Ribosome-binding factor A is a bacterial protein that helps the small ribosomal subunit mature. Our target comes from Actinomycetota, and the sequence may cover just one domain. The site spans a helical surface, a loop and a neighbouring strand, and the binder is a nanobody (VHH).

Target sequence: MSEPNQRMRRVNSIVRAILAREVEMLDDARLNLVSITGVDTAPNLRTATVYLSALDMSGIDEVVDTLNSNTHRFQAVLGREVRMKYTPVLTFEADPAVISAERIERLLRDLGEEE

Starting nanobody: DVQLVESGGGLVQAGGSLRLSCAASGFTARIINSYWGRQAPGKGREWVSGITSRTGSTAYASSVKGRFTISRDNAKNTLYLQMNNLKPEDTALYYCVKRVLIEGPSGYYVTYYDYWGQGTQVTVSS

A model of the two together, with the target as the first chain:
Amino acid sequence: MSEPNQRMRRVNSIVRAILAREVEMLDDARLNLVSITGVDTAPNLRTATVYLSALDMSGIDEVVDTLNSNTHRFQAVLGREVRMKYTPVLTFEADPAVISAERIERLLRDLGEEE
Amino acid sequence: DVQLVESGGGLVQAGGSLRLSCAASGFTARIINSYWGRQAPGKGREWVSGITSRTGSTAYASSVKGRFTISRDNAKNTLYLQMNNLKPEDTALYYCVKRVLIEGPSGYYVTYYDYWGQGTQVTVSS
């Protein structure tokens, strides 16, 4: 018997895979250079947050806005390809773990300069 | 073995031009994206420009738009970056990256693989 968290992990993995393929199908150099690092689907399946990273996080907000403007396309693909009770409303966000790593790298550079 | 080999870097005075090349070999999976990144001493990595494999759609970082042009030669399996009107702040190690998307047998698992070149140094003097 799967625990609820492991069941949701499988849902999250399926959603991530479908969205990654659909982002690639947009064939947009600005969008295809980001990674979907994770998906957090609510247990009631009505909402999901999609996390993004990029090589250079300084431009990530524009990518997030662009993807959030296309949520109907992504939700339509999910509804067609996945047997879920509901098709979740998607929100794209920059991955906070990636933002934290970039800040740590900056701090390490600053500390090296103090010596 | 997958290899990405950059060339064309060097020392140039401000206002000058350079053309970078990235020769690719050994890929067995389909490349979905190719792009140039750069890293200046003591700074984080910066995405510079990318090109998609399907249609050749291009995009540029705002700091280089209008000065840099990405292109490719599919027959030579080579990616290019034409850099014009170079500025001292363009000084960095420039590297090419090629991305493949690998799907598991059921289609419910995906992995991004990014292959990186070693880079070519560009130094712009004032």
């Amino acid at each position: 018997m799967s625990e609820p968290n492991q069941r949701m992990r499988r849902v999250n993995s399926i959603v991530r895979a479908i969205l990654a393929r659909e982002v690639e199908m947009l064939d947009d150099a600005r969008l295809n250079l980001v990674s979907i690092t994770g998906v957090d689907t609510a247990p009631n399946l009505r909402t999901a947050t999609v996390y993004l990273s990029a090589l250079d996080m300084s431009g990530i907000d524009e990518v997030v806005d662009t993807l959030n403007s296309n949520t109907h396309r992504f939700q339509a693909v999910l509804g067609r390809e996945v047997r879920m009770k509901y098709t979740p409303v998607l929100t794209f966000e920059a991955d906070p773990a990636v933002i934290s790593a970039e800040r740590i790298e900056r701090l390490l550079r600053d500390l090296g300069e103090e010596e | 073995d997958v290899q990405l080999v950059e060339s064309g870097g060097g020392l140039v005075q401000a206002g000058g031009s350079l053309r970078l090349s990235c020769a690719a070999s050994g890929f067995t999976a389909r490349i979905i994206n190719s792009y140039w990144g750069r890293q200046a001493p003591g700074k984080g990595r910066e995405w510079v420009s990318g090109i998609t494999s399907r249609t050749g759609s291009t995009a540029y970082a705002s700091s280089v738009k209008g000065r840099f042009t990405i292109s490719r030669d599919n027959a030579k399996n080579t990616l290019y970056l034409q850099m014009n009107n170079l500025k001292p702040e363009d000084t960095a190690l420039y590297y090419c990256v090629k991305r493949v998307l690998i799907e598991g047998p059921s289609g419910y698992y995906v992995t991004y693989y990014d292959y990186w070149g070693q880079g070519t140094q560009v130094t712009v003097s004032s």

Every structure and binding effect described here is computed, not measured. Residues are numbered sequentially along each chain, without an antibody numbering scheme.

In the starting model, the nanobody's three binding loops divide the site. CDR1 lies against target E24, N32 and L33, CDR2 meets the loop around target D27, and CDR3 reaches the helix carrying target R16 and R21 and the strand at S35 and I36. Each candidate is made from the current lead, the best design so far, and compared with it.

## Candidate 1: three changes in CDR3

What does G107→D + Y108→T + Y112→R do to the starting nanobody?

Prediction: It ranks far worse. In the starting design, binder G107 hydrogen-bonds through its backbone to target R21, Y108 rests against target I14, and Y112 touches target S35 while bonding to the backbone of I36. The variant cannot be placed reliably on the target, so its contacts are unknown and no single change can be blamed.

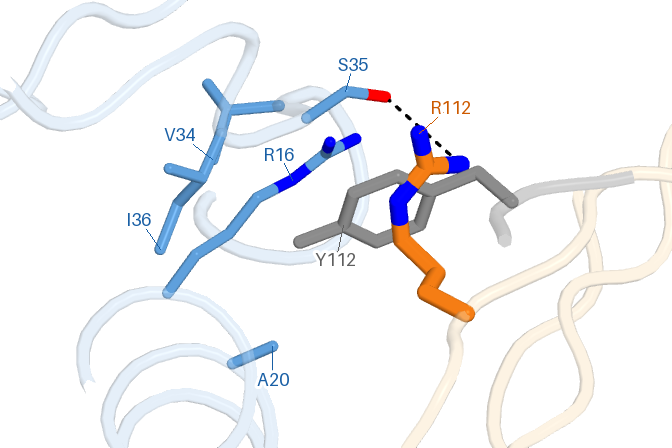
Binder Y112→R, with the old side chain in gray, the new one in orange, and target R16, A20, V34, S35 and I36 in blue. The close-ups each come from a single predicted structure, whose polar contacts are dashed; the text follows the consensus of the predictions, so the two can differ.

## Candidate 2: serine at 55

Does T55→S, which removes a methyl group in CDR2, matter?

Prediction: The change is predicted to be harmless, ranking about the same. Serine keeps the hydrogen bond to target D27 but gives up threonine's packing there, suggesting that the hydroxyl matters more than the methyl. Elsewhere, binder R54 gains a salt bridge to target E24, and binder W116 loses touch with target L55. The starting design remains the current lead.

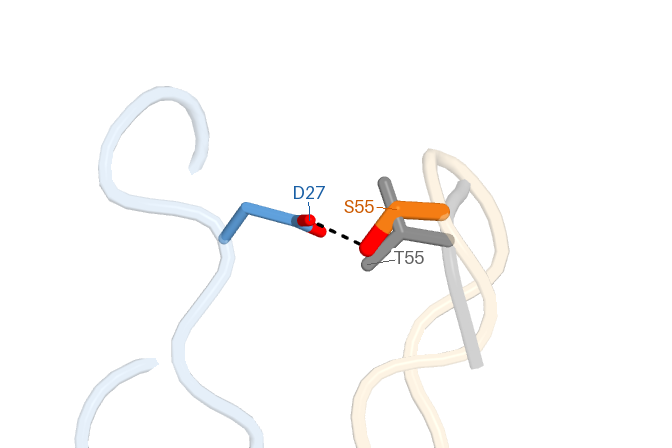
Binder T55→S beside target D27.

## Candidate 3: phenylalanine at 112

What happens when Y112→F takes the hydroxyl off this CDR3 ring?

Prediction: The predicted effect is negative. Tyrosine lies against target S35 and hydrogen-bonds to the backbone of I36, whereas phenylalanine touches target A20 instead. Binder T52 also loses its packing against target D27. The hydroxyl probably holds the ring at the strand, and the current lead keeps it.

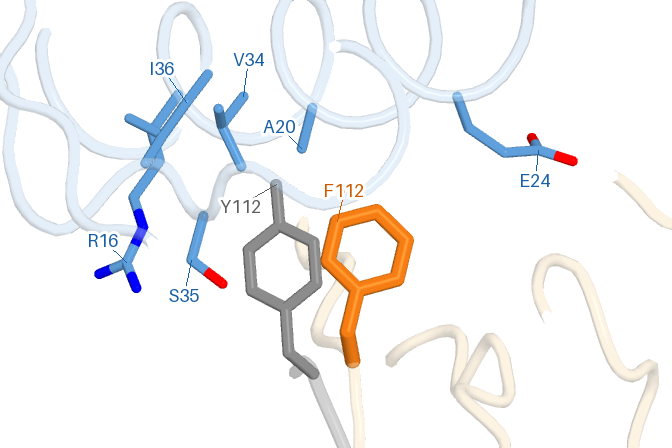
Binder Y112→F among target residues including A20, S35 and I36.

## Candidate 4: CDR2 and CDR3 together

How does the nanobody fare with R54→T + S57→H + Y108→V?

Prediction: It is far less likely to bind, by the model. Beforehand, binder R54 leans on target D27, S57 grazes the target's D27–A29 loop, and Y108 contacts target I14. Afterwards there is no dependable pose to inspect, and the effects of the changes cannot be separated. None is kept.

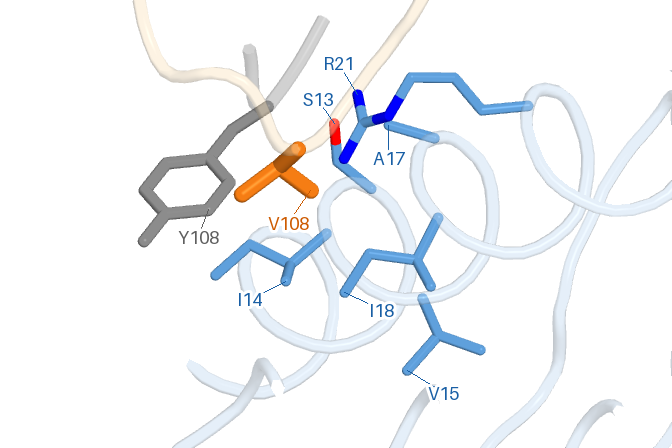
Binder Y108→V, with the variant laid onto the earlier design's pose, near target S13, I14, A17 and R21.

## Candidate 5: methionine at 112

What does Y112→M, a flexible side chain in place of a ring, do in CDR3?

Prediction: It is expected to reduce affinity. Methionine only brushes target A20, V34 and S35, and the hydrogen bond to the target's I36 backbone is gone. As with phenylalanine, hydrophobic bulk seems a poor substitute for a ring with a polar tip. Tyrosine stays.

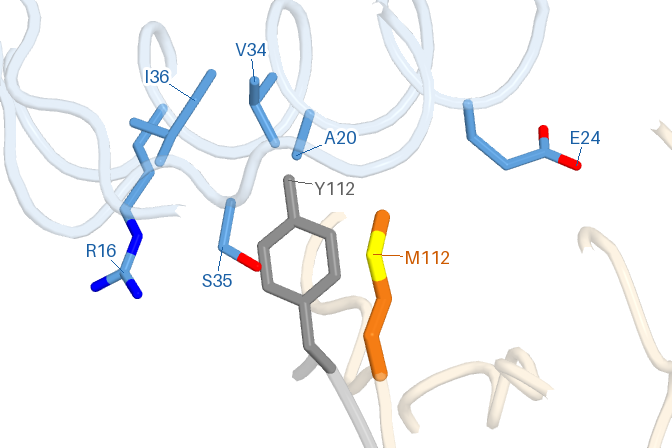
Binder Y112→M among target residues including A20, V34, S35 and I36.

## Candidate 6: glutamate at 111

What follows from T111→E, which adds a negative charge to CDR3?

Prediction: This candidate ranks better and becomes the current lead. Neither threonine nor glutamate holds a steady contact with the target, so direct contacts do not explain the gain. A longer-range attraction to the arginines on the target helix is one possibility.

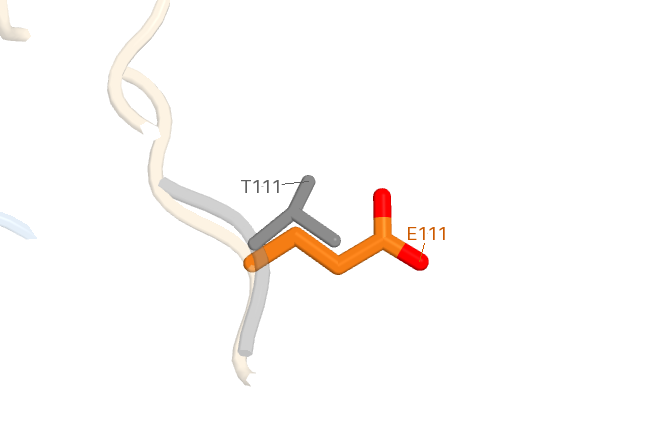
Binder T111→E, with no target residue close enough to be drawn.

## Candidate 7: alanine at 110

How much difference does V110→A, a smaller side chain in CDR3, make?

Prediction: It is predicted to be very harmful, and is dropped. Valine sits against target A17 while its backbone hydrogen-bonds to target R16, but alanine keeps no lasting contact. Binder E103 also loses its packing on target R21, and binder Y108 loses a backbone hydrogen bond to target S13. Alanine has the same backbone groups as valine, so the branched side chain probably helps seat this whole stretch against the helix.

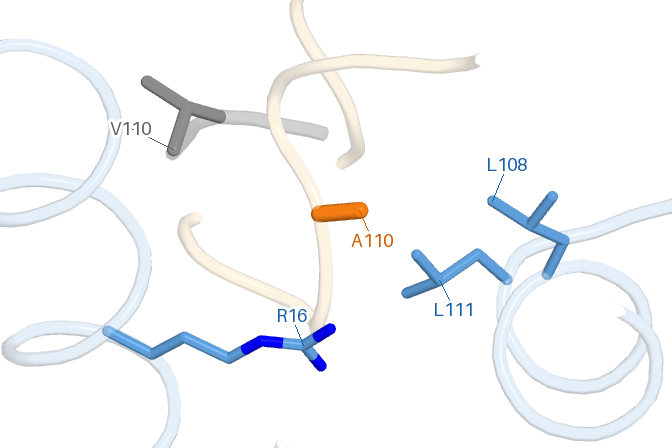
Binder V110→A, with the old binder laid onto the new pose and target R16, L108 and L111 drawn.

## Candidate 8: CDR1 and CDR3 together

Where does R30→H + N33→D + Y112→R leave the design?

Prediction: It ranks far worse. In the current lead, binder R30 forms a salt bridge with target E24, binder N33 touches target N32 and bonds to the backbone of target A29, and binder Y112 engages the strand. The model finds no convincing arrangement for the variant. Several contacts are put at risk together, so the loss cannot be assigned to one change, and all are discarded.

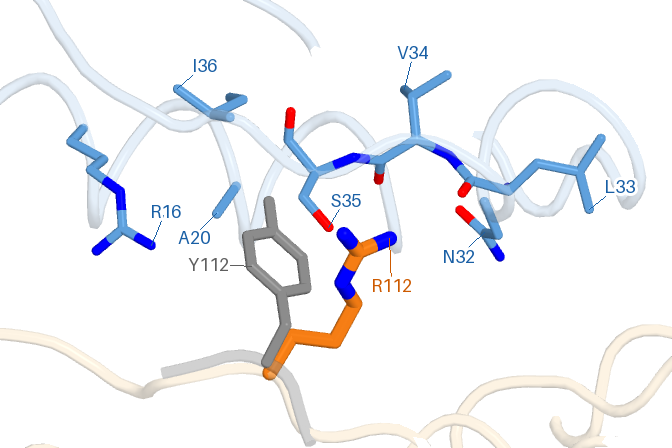
Binder Y112→R, with the variant laid onto the earlier design's pose, near target R16, A20 and N32 through I36.

## Candidate 9: asparagine at 52

What is the effect of T52→N, one polar side chain for another in CDR2?

Prediction: The model makes this nanobody less likely to bind. Threonine hydrogen-bonds to target D27 and fits against D27, D28 and A29, while asparagine merely skims target E24. Binder N33 and A59 both lose contacts with target A29, although binder W47 picks up target L55. The target loop appears to need threonine's compact shape as well as its polarity, and T52 is retained.

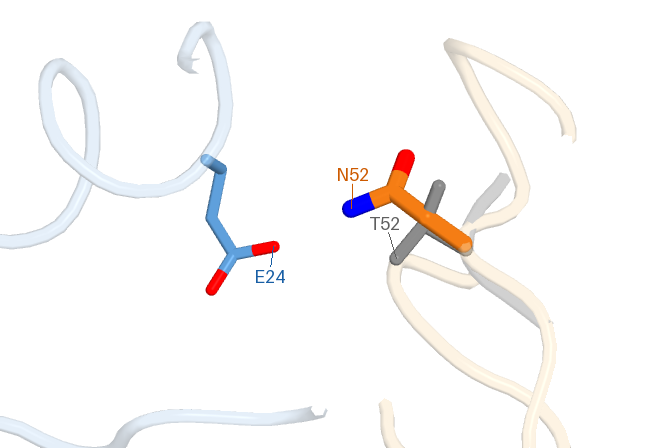
Binder T52→N, with the old binder laid onto the new pose, near target E24.

## Candidate 10: positions 53, 55 and 108

What comes of combining S53→G + T55→S + Y108→E?

Prediction: The combination is expected to enhance affinity, and it becomes the current lead. Binder position 53 has no stable target contact before or after. Binder S55 keeps the hydrogen bond to target D27 and trades packing for a backbone hydrogen bond, while binder R54 gains a salt bridge to target E24. In CDR3, E108 keeps the backbone bond to target S13 but gives up tyrosine's contact with I14.

Glycine may let CDR2 turn more comfortably around target D27, and glutamate may suit the arginine-bearing helix. T55→S alone was neutral in the starting design, and no single change can be credited here.

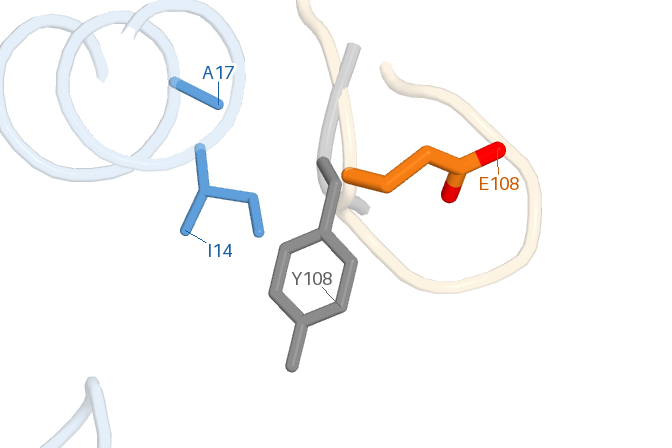
Binder Y108→E beside target I14 and A17.

## Candidate 11: phenylalanine in a new setting

How does Y112→F behave now that CDR3 carries E108 and E111?

Prediction: Again the predicted effect is negative. The ring leaves target S35 and I36 for A20 and loses the hydrogen bond to the strand. Binder E111 gains a salt bridge to target R16, but binder E103 no longer packs against target R21, and binder E108 loses its backbone bond to target S13. The same result in two backgrounds strengthens the case for the hydroxyl, so Y112 stays.

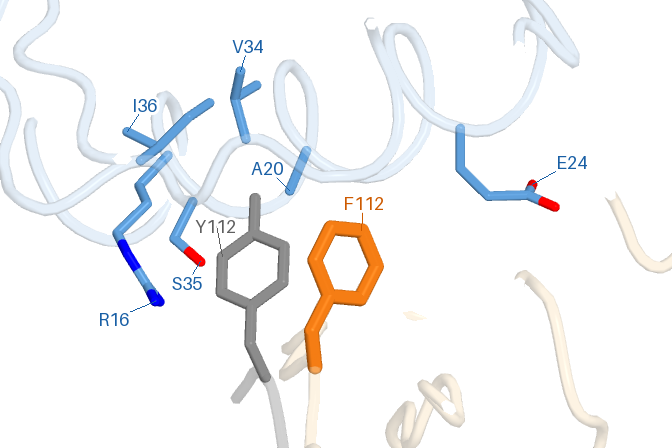
Binder Y112→F with target R16, A20, E24 and V34 through I36.

## Candidate 12: valine at 29

Does A29→V, which adds bulk in the nanobody's CDR1, alter the ranking?

Prediction: It is predicted to be helpful and joins the current lead. Neither side chain touches the target consistently, which leaves the gain unexplained by contacts. Valine might steady the shape of CDR1, but that is conjecture.

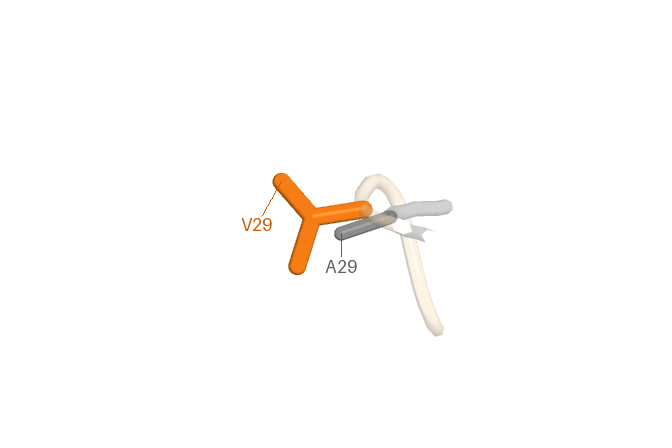
Binder A29→V, with no target residue near enough to appear.

## Candidate 13: asparagine at 53

What happens when G53→N puts a side chain back at this CDR2 position?

Prediction: The candidate ranks worse, and glycine is kept. Neither residue has a persistent target contact, but nearby binder S57 loses a hydrogen bond to target D27. The effect looks indirect: glycine's backbone freedom may help CDR2 aim its hydroxyl groups at the aspartate.

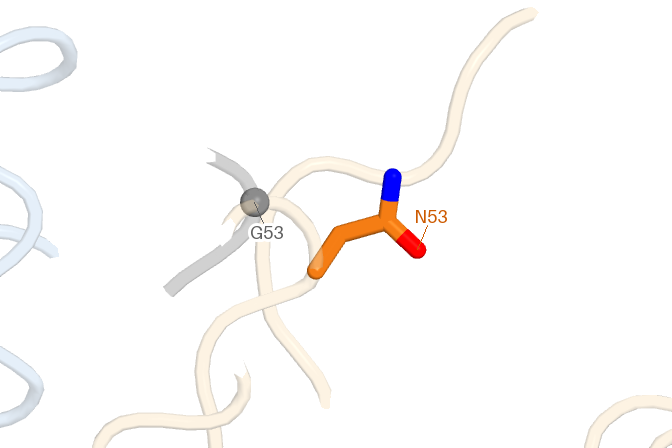
Binder G53→N, with no target residue within drawing distance.

## Candidate 14: positions 55, 57 and 99

How does the model respond to S55→G + S57→E + R99→L?

Prediction: The predicted effect is strongly negative. In the current lead, binder S55 and S57 hydrogen-bond to target D27, and binder R99 bonds to target S35 and the backbone of N32 and V34. The variant has no trustworthy pose. Removing the hydroxyls, placing an acid near target D27 and losing arginine's hydrogen-bond donors could each contribute. The current lead is unchanged.

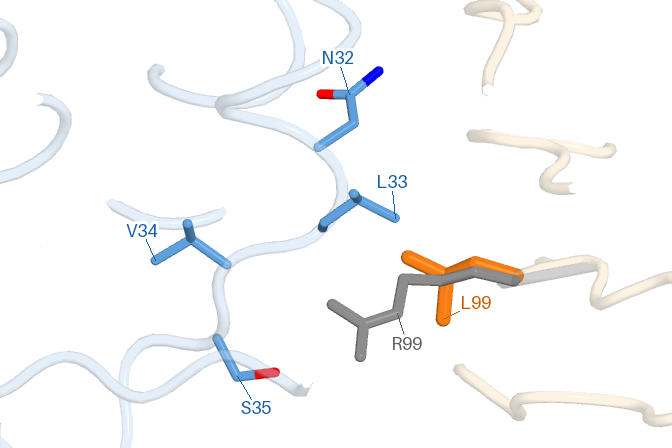
Binder R99→L, with the variant laid onto the earlier design's pose, beside target N32, L33, V34 and S35.

## Candidate 15: histidine at 33

What does N33→H, a ring in place of an amide, do in CDR1?

Prediction: It is expected to reduce affinity sharply and is not adopted. Asparagine nestles against target N32, whereas histidine contacts target L33. Binder S57 also loses a hydrogen bond to target D27, and binder E103 its packing against target R21. Losses in both other loops suggest that the larger ring shifts how the whole nanobody sits.

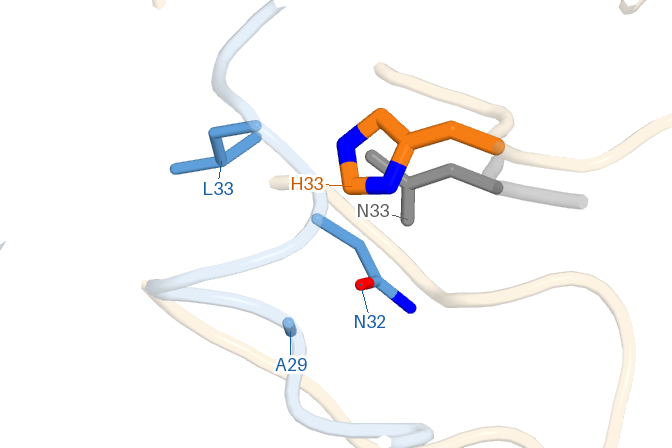
Binder N33→H near target A29, N32 and L33.

## The resulting design

The best design overall is candidate 12, carrying A29→V + S53→G + T55→S + Y108→E + T111→E. It ranks far better than the start, and its predicted interface is moderately confident.

Final nanobody: DVQLVESGGGLVQAGGSLRLSCAASGFTVRIINSYWGRQAPGKGREWVSGITGRSGSTAYASSVKGRFTISRDNAKNTLYLQMNNLKPEDTALYYCVKRVLIEGPSGEYVEYYDYWGQGTQVTVSS

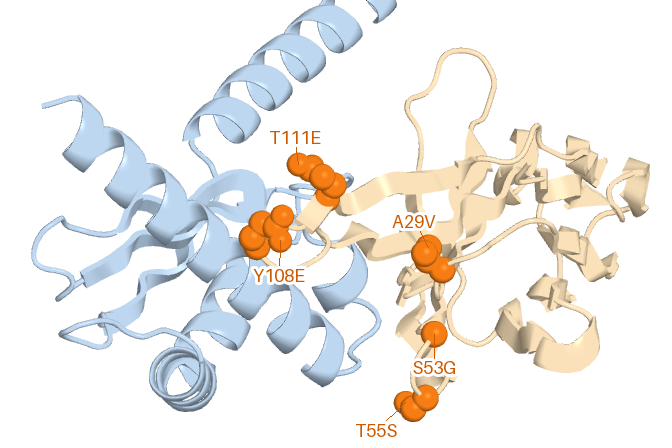
The whole final complex, with the target in pale blue, the binder in pale orange, and side chains that differ from the start as orange spheres.

## What this target wants

Around target D27, the predictions favor small hydroxyl-bearing side chains: binder T52, S55 and S57, with glycine at 53. Nearby target E24 pairs with binder R30 and R54, although neither arginine was changed alone.

Along the target's N32–I36 stretch, they favor side chains that can hydrogen-bond to exposed backbone. Binder Y112 is the clearest case, and R99 plays a similar part in the model, though it was changed only in combination. Beside target N32, binder position 33 does much better with asparagine than with histidine.

At the target helix, the predictions favor a branched hydrophobic residue, binder V110, against target A17. Glutamate is favored at binder position 111 and accommodated at 108. Both E111 and binder V29 improve the ranking without steady contacts, so positions beside the interface deserve attention too.

The binder changes to avoid, by the model, are removing the hydroxyl at 112, shrinking V110 to alanine, enlarging N33 to histidine, and putting asparagine at 52 or 53.